The target is the putative glutathione-dependent formaldehyde-activating enzyme from Halomonas elongata.

Target sequence: MLLEGSCHCGAVRFRVVSPHPYPFNRCYCSICRKTAGGGGYAINLSGDADTLVVHGAEHTSIYQAEIDGLTSPGERHFCSRCASALWVFDPRWPELVHPFASAIDSDLPRPPERVHLMLENKPDWVEIESREQDRCFAGYPDESIAEWHARLGLEEG

Starting nanobody, numbered sequentially rather than by an antibody scheme: EVQLVESGGGLVQAGGSLRLFCAASGFTFRSYTMAWLRQAPGKRREWVASIGTAGRTYYADSVKDRFTISRDNAKNTVSLQMNSLKPEDTAIYFCARVPKDWGPWDYWGQGTQVTVSS

Computed backbone of the complex, before any changes:
Amino acid sequence: MLLEGSCHCGAVRFRVVSPHPYPFNRCYCSICRKTAGGGGYAINLSGDADTLVVHGAEHTSIYQAEIDGLTSPGERHFCSRCASALWVFDPRWPELVHPFASAIDSDLPRPPERVHLMLENKPDWVEIESREQDRCFAGYPDESIAEWHARLGLEEG
Amino acid sequence: EVQLVESGGGLVQAGGSLRLFCAASGFTFRSYTMAWLRQAPGKRREWVASIGTAGRTYYADSVKDRFTISRDNAKNTVSLQMNSLKPEDTAIYFCARVPKDWGPWDYWGQGTQVTVSS
Repeated sequence: MLLEGSCHCGAVRFRVVSPHPYPFNRCYCSICRKTAGGGGYAINLSGDADTLVVHGAEHTSIYQAEIDGLTSPGERHFCSRCASALWVFDPRWPELVHPFASAIDSDLPRPPERVHLMLENKPDWVEIESREQDRCFAGYPDESIAEWHARLGLEEG
Repeated sequence: EVQLVESGGGLVQAGGSLRLFCAASGFTFRSYTMAWLRQAPGKRREWVASIGTAGRTYYADSVKDRFTISRDNAKNTVSLQMNSLKPEDTAIYFCARVPKDWGPWDYWGQGTQVTVSS
């Protein structure tokens, strides 16, 4: 599926192809909560890094989180003008890019189930509105983005 | 079974060079991104370099412009050329297969010791 995204001010626009377009995975870790600025979680999609096309790349900045005293090589790309979180690129996985679902302007398919992860970092004021099919994890889930799509037969070319 | 066997480690003086090799077997080598990790005494394993299936290379800031990762898909090997070595490069170096999904890594070799004397 071709994903089309942008920042709020329009200075950055991008396109990426994703075989895994379902926005199912809600991460409540402190990095996602603080850098996304939303309701206490972020949704990372998965895309083919070789298909990423960016307009206005000069208006992007990169944040690399410090984890246990070490700077992570993972790059959180955001708009330098409006602060919109756009995508993660981690050079340890050079074939992948992870757009934030919040940055996507094109229609995303509705997941038949959701996964709520890193709940050990969720503050008390954030309420989880889980559905019957949803799964909850204190830490990391037991499926990757690709494995979730494969298990449900939801992969897209 | 997946096997990764590192070689080429040793003792070298600061400013010197060393080339590490990794022999891979038990999987479709050309279909995987490959990497080098290292672990210094008393520290966590850290990422050093990756090489993608199309040959694009990425490096940790601490080794950029001094180390070169390469692969030979005909021989199923990964190499790490290490130039301008520093005492801080002293570590056990591991060859790793990068999972196709974003997530924990699960295959690396036994490692080869590199010691850089001042």

All structures and binding effects here are computed, so experiments could tell a different story.

The first mutant changes tyrosine 58 to lysine in the binder's CDR2, where the tyrosine ring lies against target Phe89, Pro91 and Pro94. When modeled, this substitution appears to impair binding severely. Lysine reaches the same residues, but over in CDR3, binder Asp101 loses its hydrogen bonds to target Trp93 and Ser144. A flexible, charged chain is probably a poor substitute for a flat ring on this nonpolar patch.

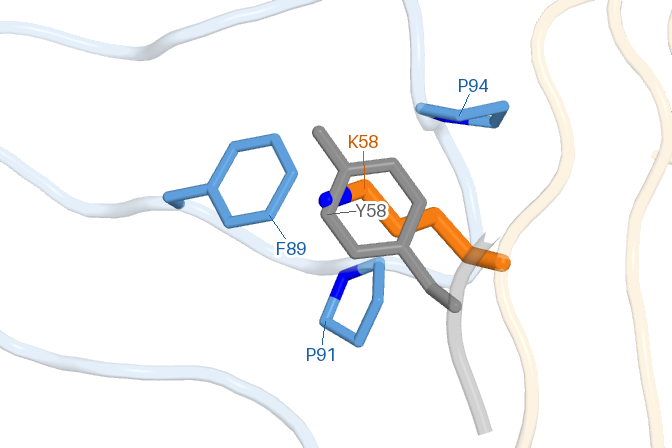
Tyrosine 58 to lysine beside target Phe89, Pro91 and Pro94, with the old side chain gray, the new one orange and target residues blue. These views use one predicted model apiece and draw its polar contacts as dashes; some don't hold up in repeat predictions, and the text doesn't count them.

Again from the starting sequence, the next mutant takes tryptophan 105 to alanine, at a CDR3 position that rests on target Arg92 and Trp93. It is predicted to be a far weaker binder. The model cannot place it on the target with confidence, so there are no new contacts to trust. Removing the whole ring likely takes away packing that holds CDR3 in place.

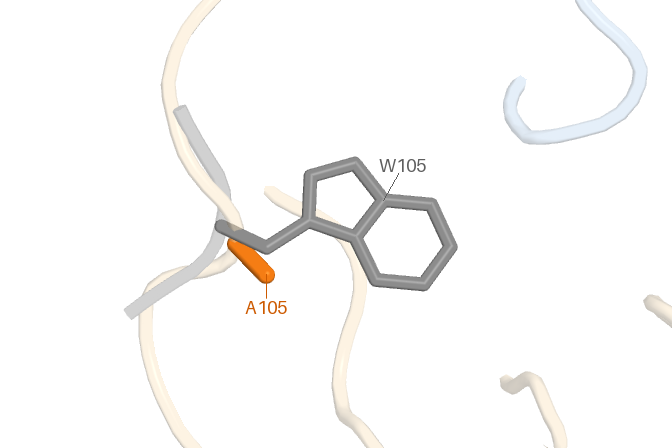
Tryptophan 105 to alanine, with the old binder superimposed on the new pose and no target residue near enough to draw.

Threonine 53 to histidine alters a CDR2 residue that hydrogen bonds to target Glu95 through both backbone and side chain. The computed result is a slight loss of binding. Histidine keeps both kinds of bond and adds packing against the glutamate, so the contacts do not explain the drop.

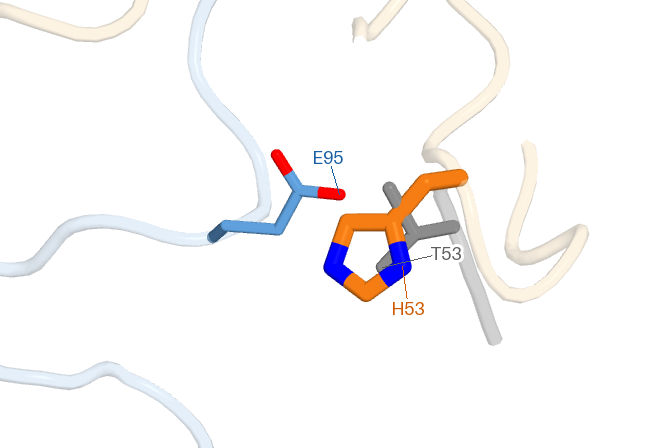
Threonine 53 to histidine, shown with target Glu95.

Tryptophan 105 to tyrosine returns to the ring that sits on target Arg92 and Trp93. Against the starting sequence, predicted binding is stronger, and this mutant becomes the working design. Tyrosine still packs against target Trp93 and now hydrogen bonds to the backbone of Arg92. Binder Ser50 and Gly103 gain hydrogen bonds to target Pro91 and Trp93, respectively, although binder Arg56 loses its salt bridge to target Asp50 and binder Asp101 its backbone bond to Trp93. Taken with the alanine result, this suggests that the site wants an aromatic ring and rewards a hydroxyl that can reach the target backbone.

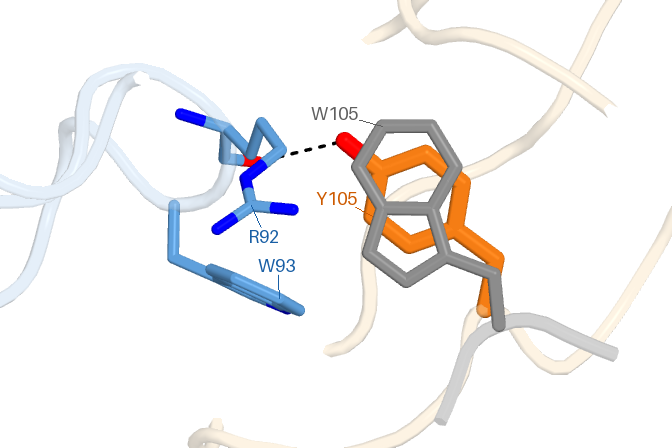
Tryptophan 105 to tyrosine, shown with target Arg92 and Trp93.

The next mutant combines serine 50 to tyrosine, valine 98 to glutamine and tyrosine 105 to glutamine. The serine bonds to the backbone of target Pro91, the valine and tyrosine both contact target Trp93, and the tyrosine also bonds to the Arg92 backbone. The model expects binding to fall sharply. No reliable bound arrangement emerges. Crowding at position 50 and loss of nonpolar cover for Trp93 are both plausible, but the effects cannot be separated.

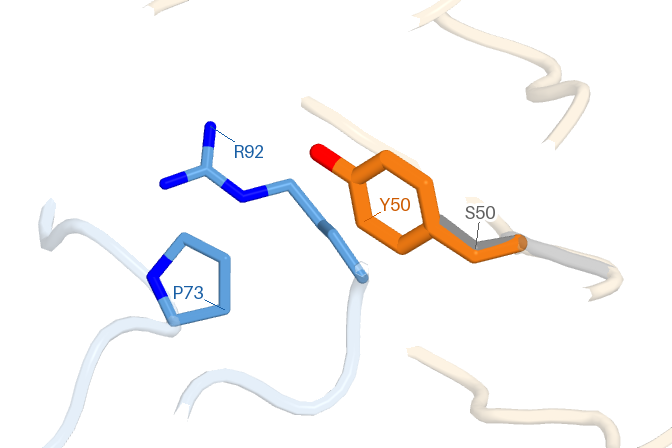
Serine 50 to tyrosine near target Pro73 and Arg92, with the old binder overlaid on the new pose.

Glycine 52 to lysine, aspartate 101 to tyrosine and tryptophan 102 to valine also come as a set. The glycine only grazes target Glu95. The aspartate bonds to target Ser144, touches Ala146 and sits near the like-charged Glu147, while the tryptophan lies against target Trp93, His98 and Tyr140. For predicted binding, the combination is about neutral, and it is not kept.

Binder Lys52 forms salt bridges with target Asp50 and Glu95 and bonds to the Pro94 backbone. Meanwhile, binder Tyr101 retains only target Ala146, and binder Val102 only target Trp93. The salt bridge from binder Arg44 to target Asp68 also goes, as does the backbone bond from binder Thr53 to Glu95. Gains at the acidic patch may be canceling losses elsewhere.

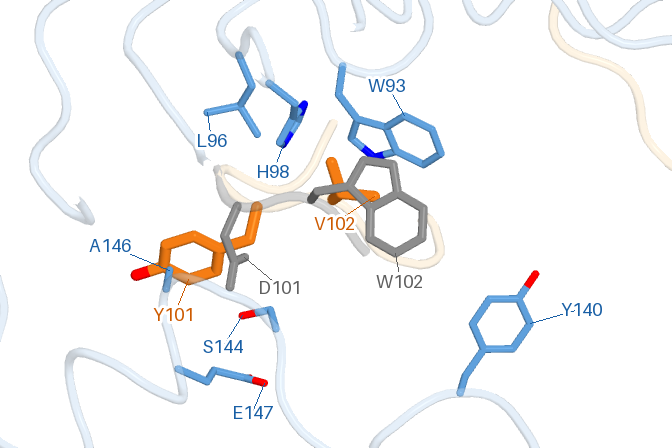
Tryptophan 102 to valine and aspartate 101 to tyrosine, with target Trp93, Leu96, His98, Tyr140, Ser144, Ala146 and Glu147.

Another mutant brings together glycine 52 to serine, alanine 54 to serine and glycine 103 to alanine. Beforehand, position 52 just brushes target Glu95, position 54 has no steady partner, and position 103 bonds through its backbone to target Trp93. In the model, these substitutions appear to enhance binding, and all three join Tyr105 in the working design. The contacts offer little explanation: Ser52 touches the target only lightly, Ser54 remains unpaired, Ala103 keeps the backbone bond, and binder Trp102 loses target Tyr140. Replacing glycines may stiffen the loops and lower the cost of ordering them, though no single substitution can be credited.

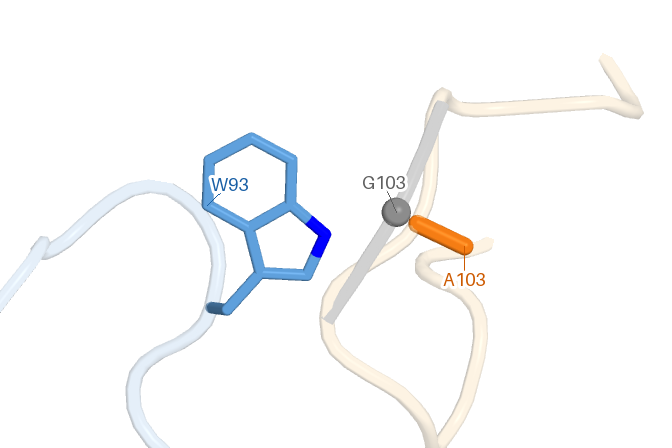
Glycine 103 to alanine, shown with target Trp93.

In CDR1, threonine 33 to valine replaces a residue that packs against target Pro94 and hydrogen bonds to Glu95. This mutant is predicted to bind about as well as the working design, which stays unchanged. Valine has nearly the same shape without the hydroxyl, and it packs against both target residues. Binder Ser50 and Ser52 also pick up packing there. The hydrogen bond seems dispensable, or else the added packing makes up for it.

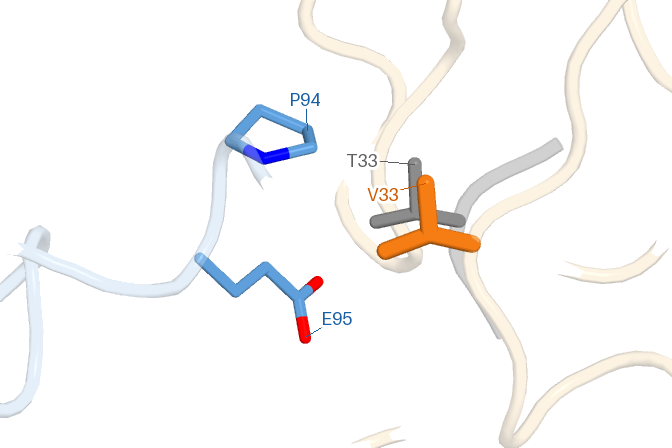
Threonine 33 to valine, shown with target Pro94 and Glu95.

Serine 54 to alanine is next paired with proline 99 to alanine. The serine has no stable target contact, and the proline, in CDR3, only skims target Trp93. The computed result is a large loss of binding relative to the working design. The model finds no dependable placement for this mutant. Since earlier designs dock with alanine at 54, suspicion falls on losing the proline, whose ring restricts the backbone and may set the shape of CDR3.

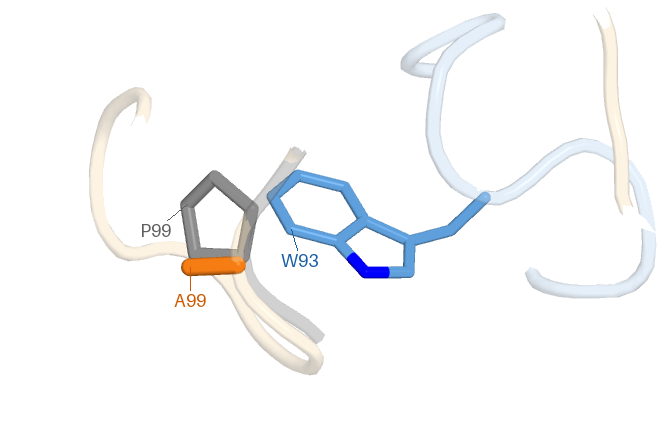
Proline 99 to alanine near target Trp93, with the old binder superimposed on the new pose.

Threonine 33 to asparagine puts a different polar group where the threonine meets target Pro94 and Glu95. Compared with the working design, modeled binding is weaker. Asparagine preserves the local packing and hydrogen bond, but binder Thr53 loses its hydrogen bonds to Glu95, even as binder Trp102 gains contact with target Leu96 and Ile145. The longer-reaching amide may disturb how the glutamate meets CDR2, which is a reason to check a residue's neighbors even when its own contacts survive.

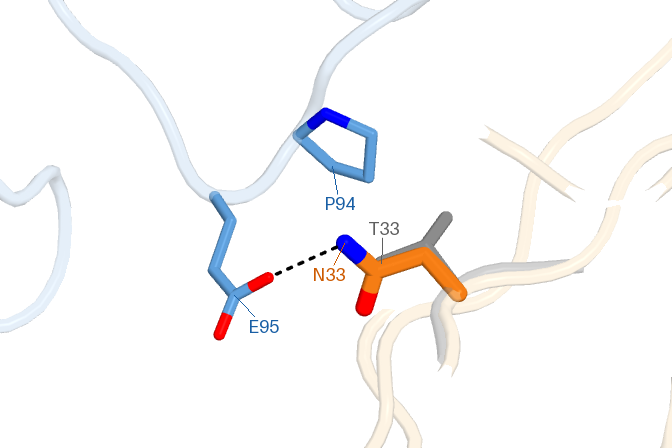
Threonine 33 to asparagine, shown with target Pro94 and Glu95.

Serine 54 to alanine now comes with proline 99 to arginine, again replacing an unpaired serine and a proline at the edge of target Trp93. The model expects binding to fall steeply. It gives no trustworthy complex to inspect. With a small side chain and a long, charged one faring alike at 99, a backbone role for proline looks more likely, although neither mutant separates it from the change at 54.

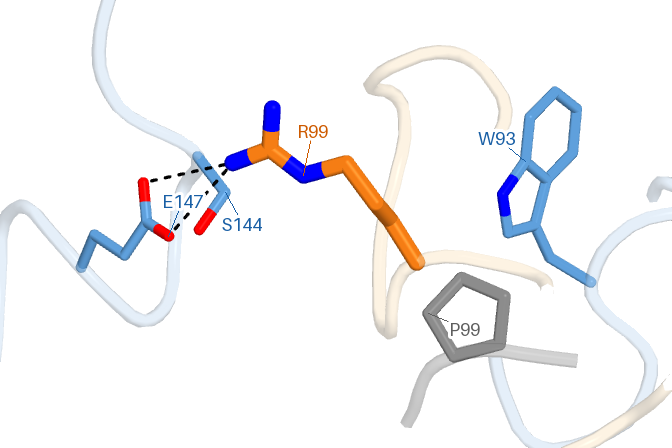
Proline 99 to arginine, shown with target Trp93, Ser144 and Glu147.

Threonine 33 to alanine trims the side chain that contacts target Pro94 and bonds to Glu95. For predicted binding, this is slightly beneficial, and Ala33 enters the working design. Alanine packs against both target residues while CDR2 engages more fully: binder Ser50 contacts Pro94, binder Arg56 bonds to the Pro94 backbone, and binder Ser54 bonds to target Asp50. Size may matter more than polarity here, since alanine helps a little, threonine and valine are about level, and asparagine hurts.

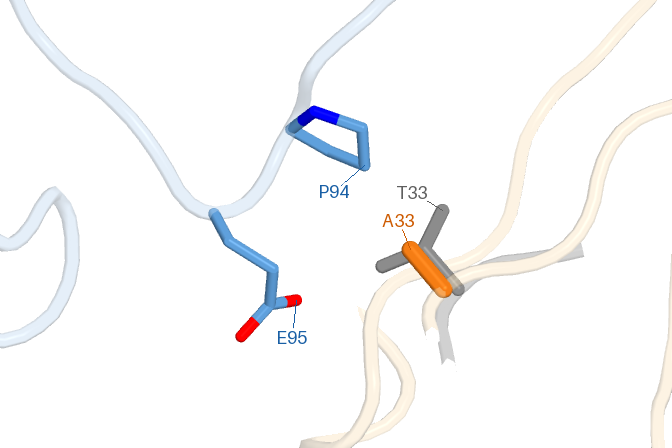
Threonine 33 to alanine, shown with target Pro94 and Glu95.

Arginine 56 to histidine changes a CDR2 residue that, in the current working design, has a salt bridge to target Asp50 and a hydrogen bond to the Pro94 backbone. When modeled, it appears to leave binding essentially unaffected, and arginine stays. Histidine gives up both interactions and makes only glancing contact with Asp50. Those bonds may be worth little overall, as often happens when water competes for charged groups.

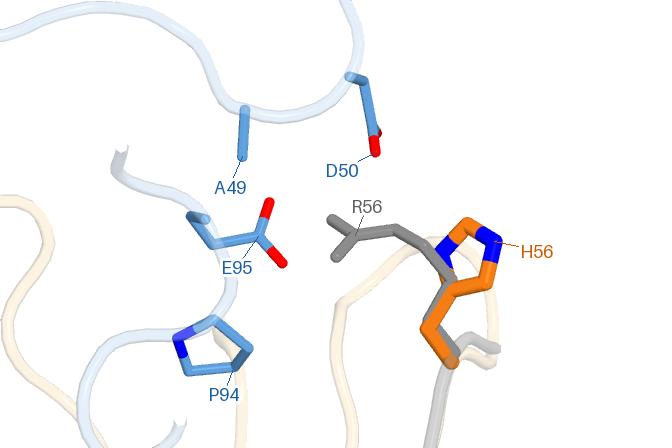
Arginine 56 to histidine, shown with target Ala49, Asp50, Pro94 and Glu95.

Tryptophan 102 to histidine shrinks the CDR3 ring that lies against target Trp93 and His98. This mutant is predicted to be about as effective a binder as the working design, which keeps its tryptophan. Histidine holds on to target Trp93 but loses target His98. Valine also keeps Trp93 in the earlier combination, so that may be the more useful contact at this position.

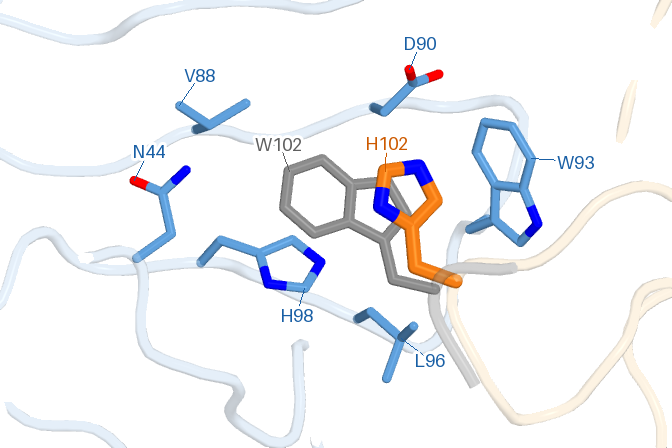
Tryptophan 102 to histidine, shown with target Asn44, Val88, Asp90, Trp93, Leu96 and His98.

The best design of the series carries threonine 33 to alanine, glycine 52 to serine, alanine 54 to serine, glycine 103 to alanine and tryptophan 105 to tyrosine. It is predicted to bind far better than the starting nanobody, and its interface is modeled with confidence.

Final sequence: EVQLVESGGGLVQAGGSLRLFCAASGFTFRSYAMAWLRQAPGKRREWVASISTSGRTYYADSVKDRFTISRDNAKNTVSLQMNSLKPEDTAIYFCARVPKDWAPYDYWGQGTQVTVSS

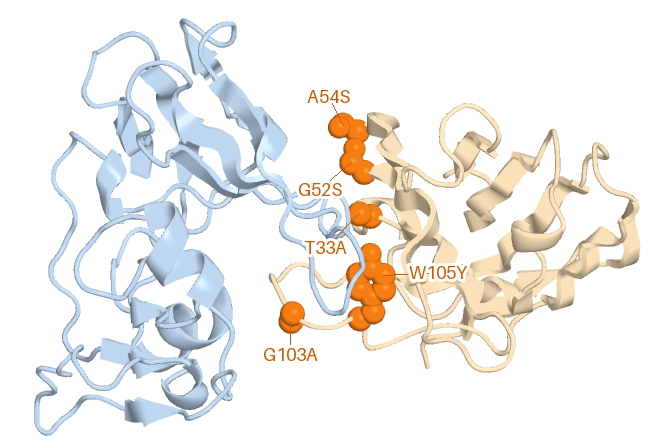
The whole final complex, with the target pale blue, the binder pale orange and side chains that differ from the start as orange spheres.

The predictions favor a binder that surrounds the target loop from Pro91 to Glu95, covering its rings and hydrogen bonding to its backbone. The clearest preferences are for aromatic residues: tyrosine at binder position 58 against target Phe89, Pro91 and Pro94, and tyrosine at 105 against target Trp93 and the Arg92 backbone. Binder Trp47 and Val98 add packing along this loop, though neither is varied alone. Around target Pro94 and Glu95, the model leans toward a small residue at binder position 33 and threonine at 53, with its hydrogen bonds intact. It favors binder Ser52, Ser54 and Ala103 as a group, and tolerates histidine at either 56 or 102.

The predictions argue against lysine at binder position 58, removing the ring at 105, and asparagine at 33. With less certainty, because the evidence comes from combined substitutions, they also favor keeping position 50 small, position 98 nonpolar, and proline at 99, however little of the target that proline touches.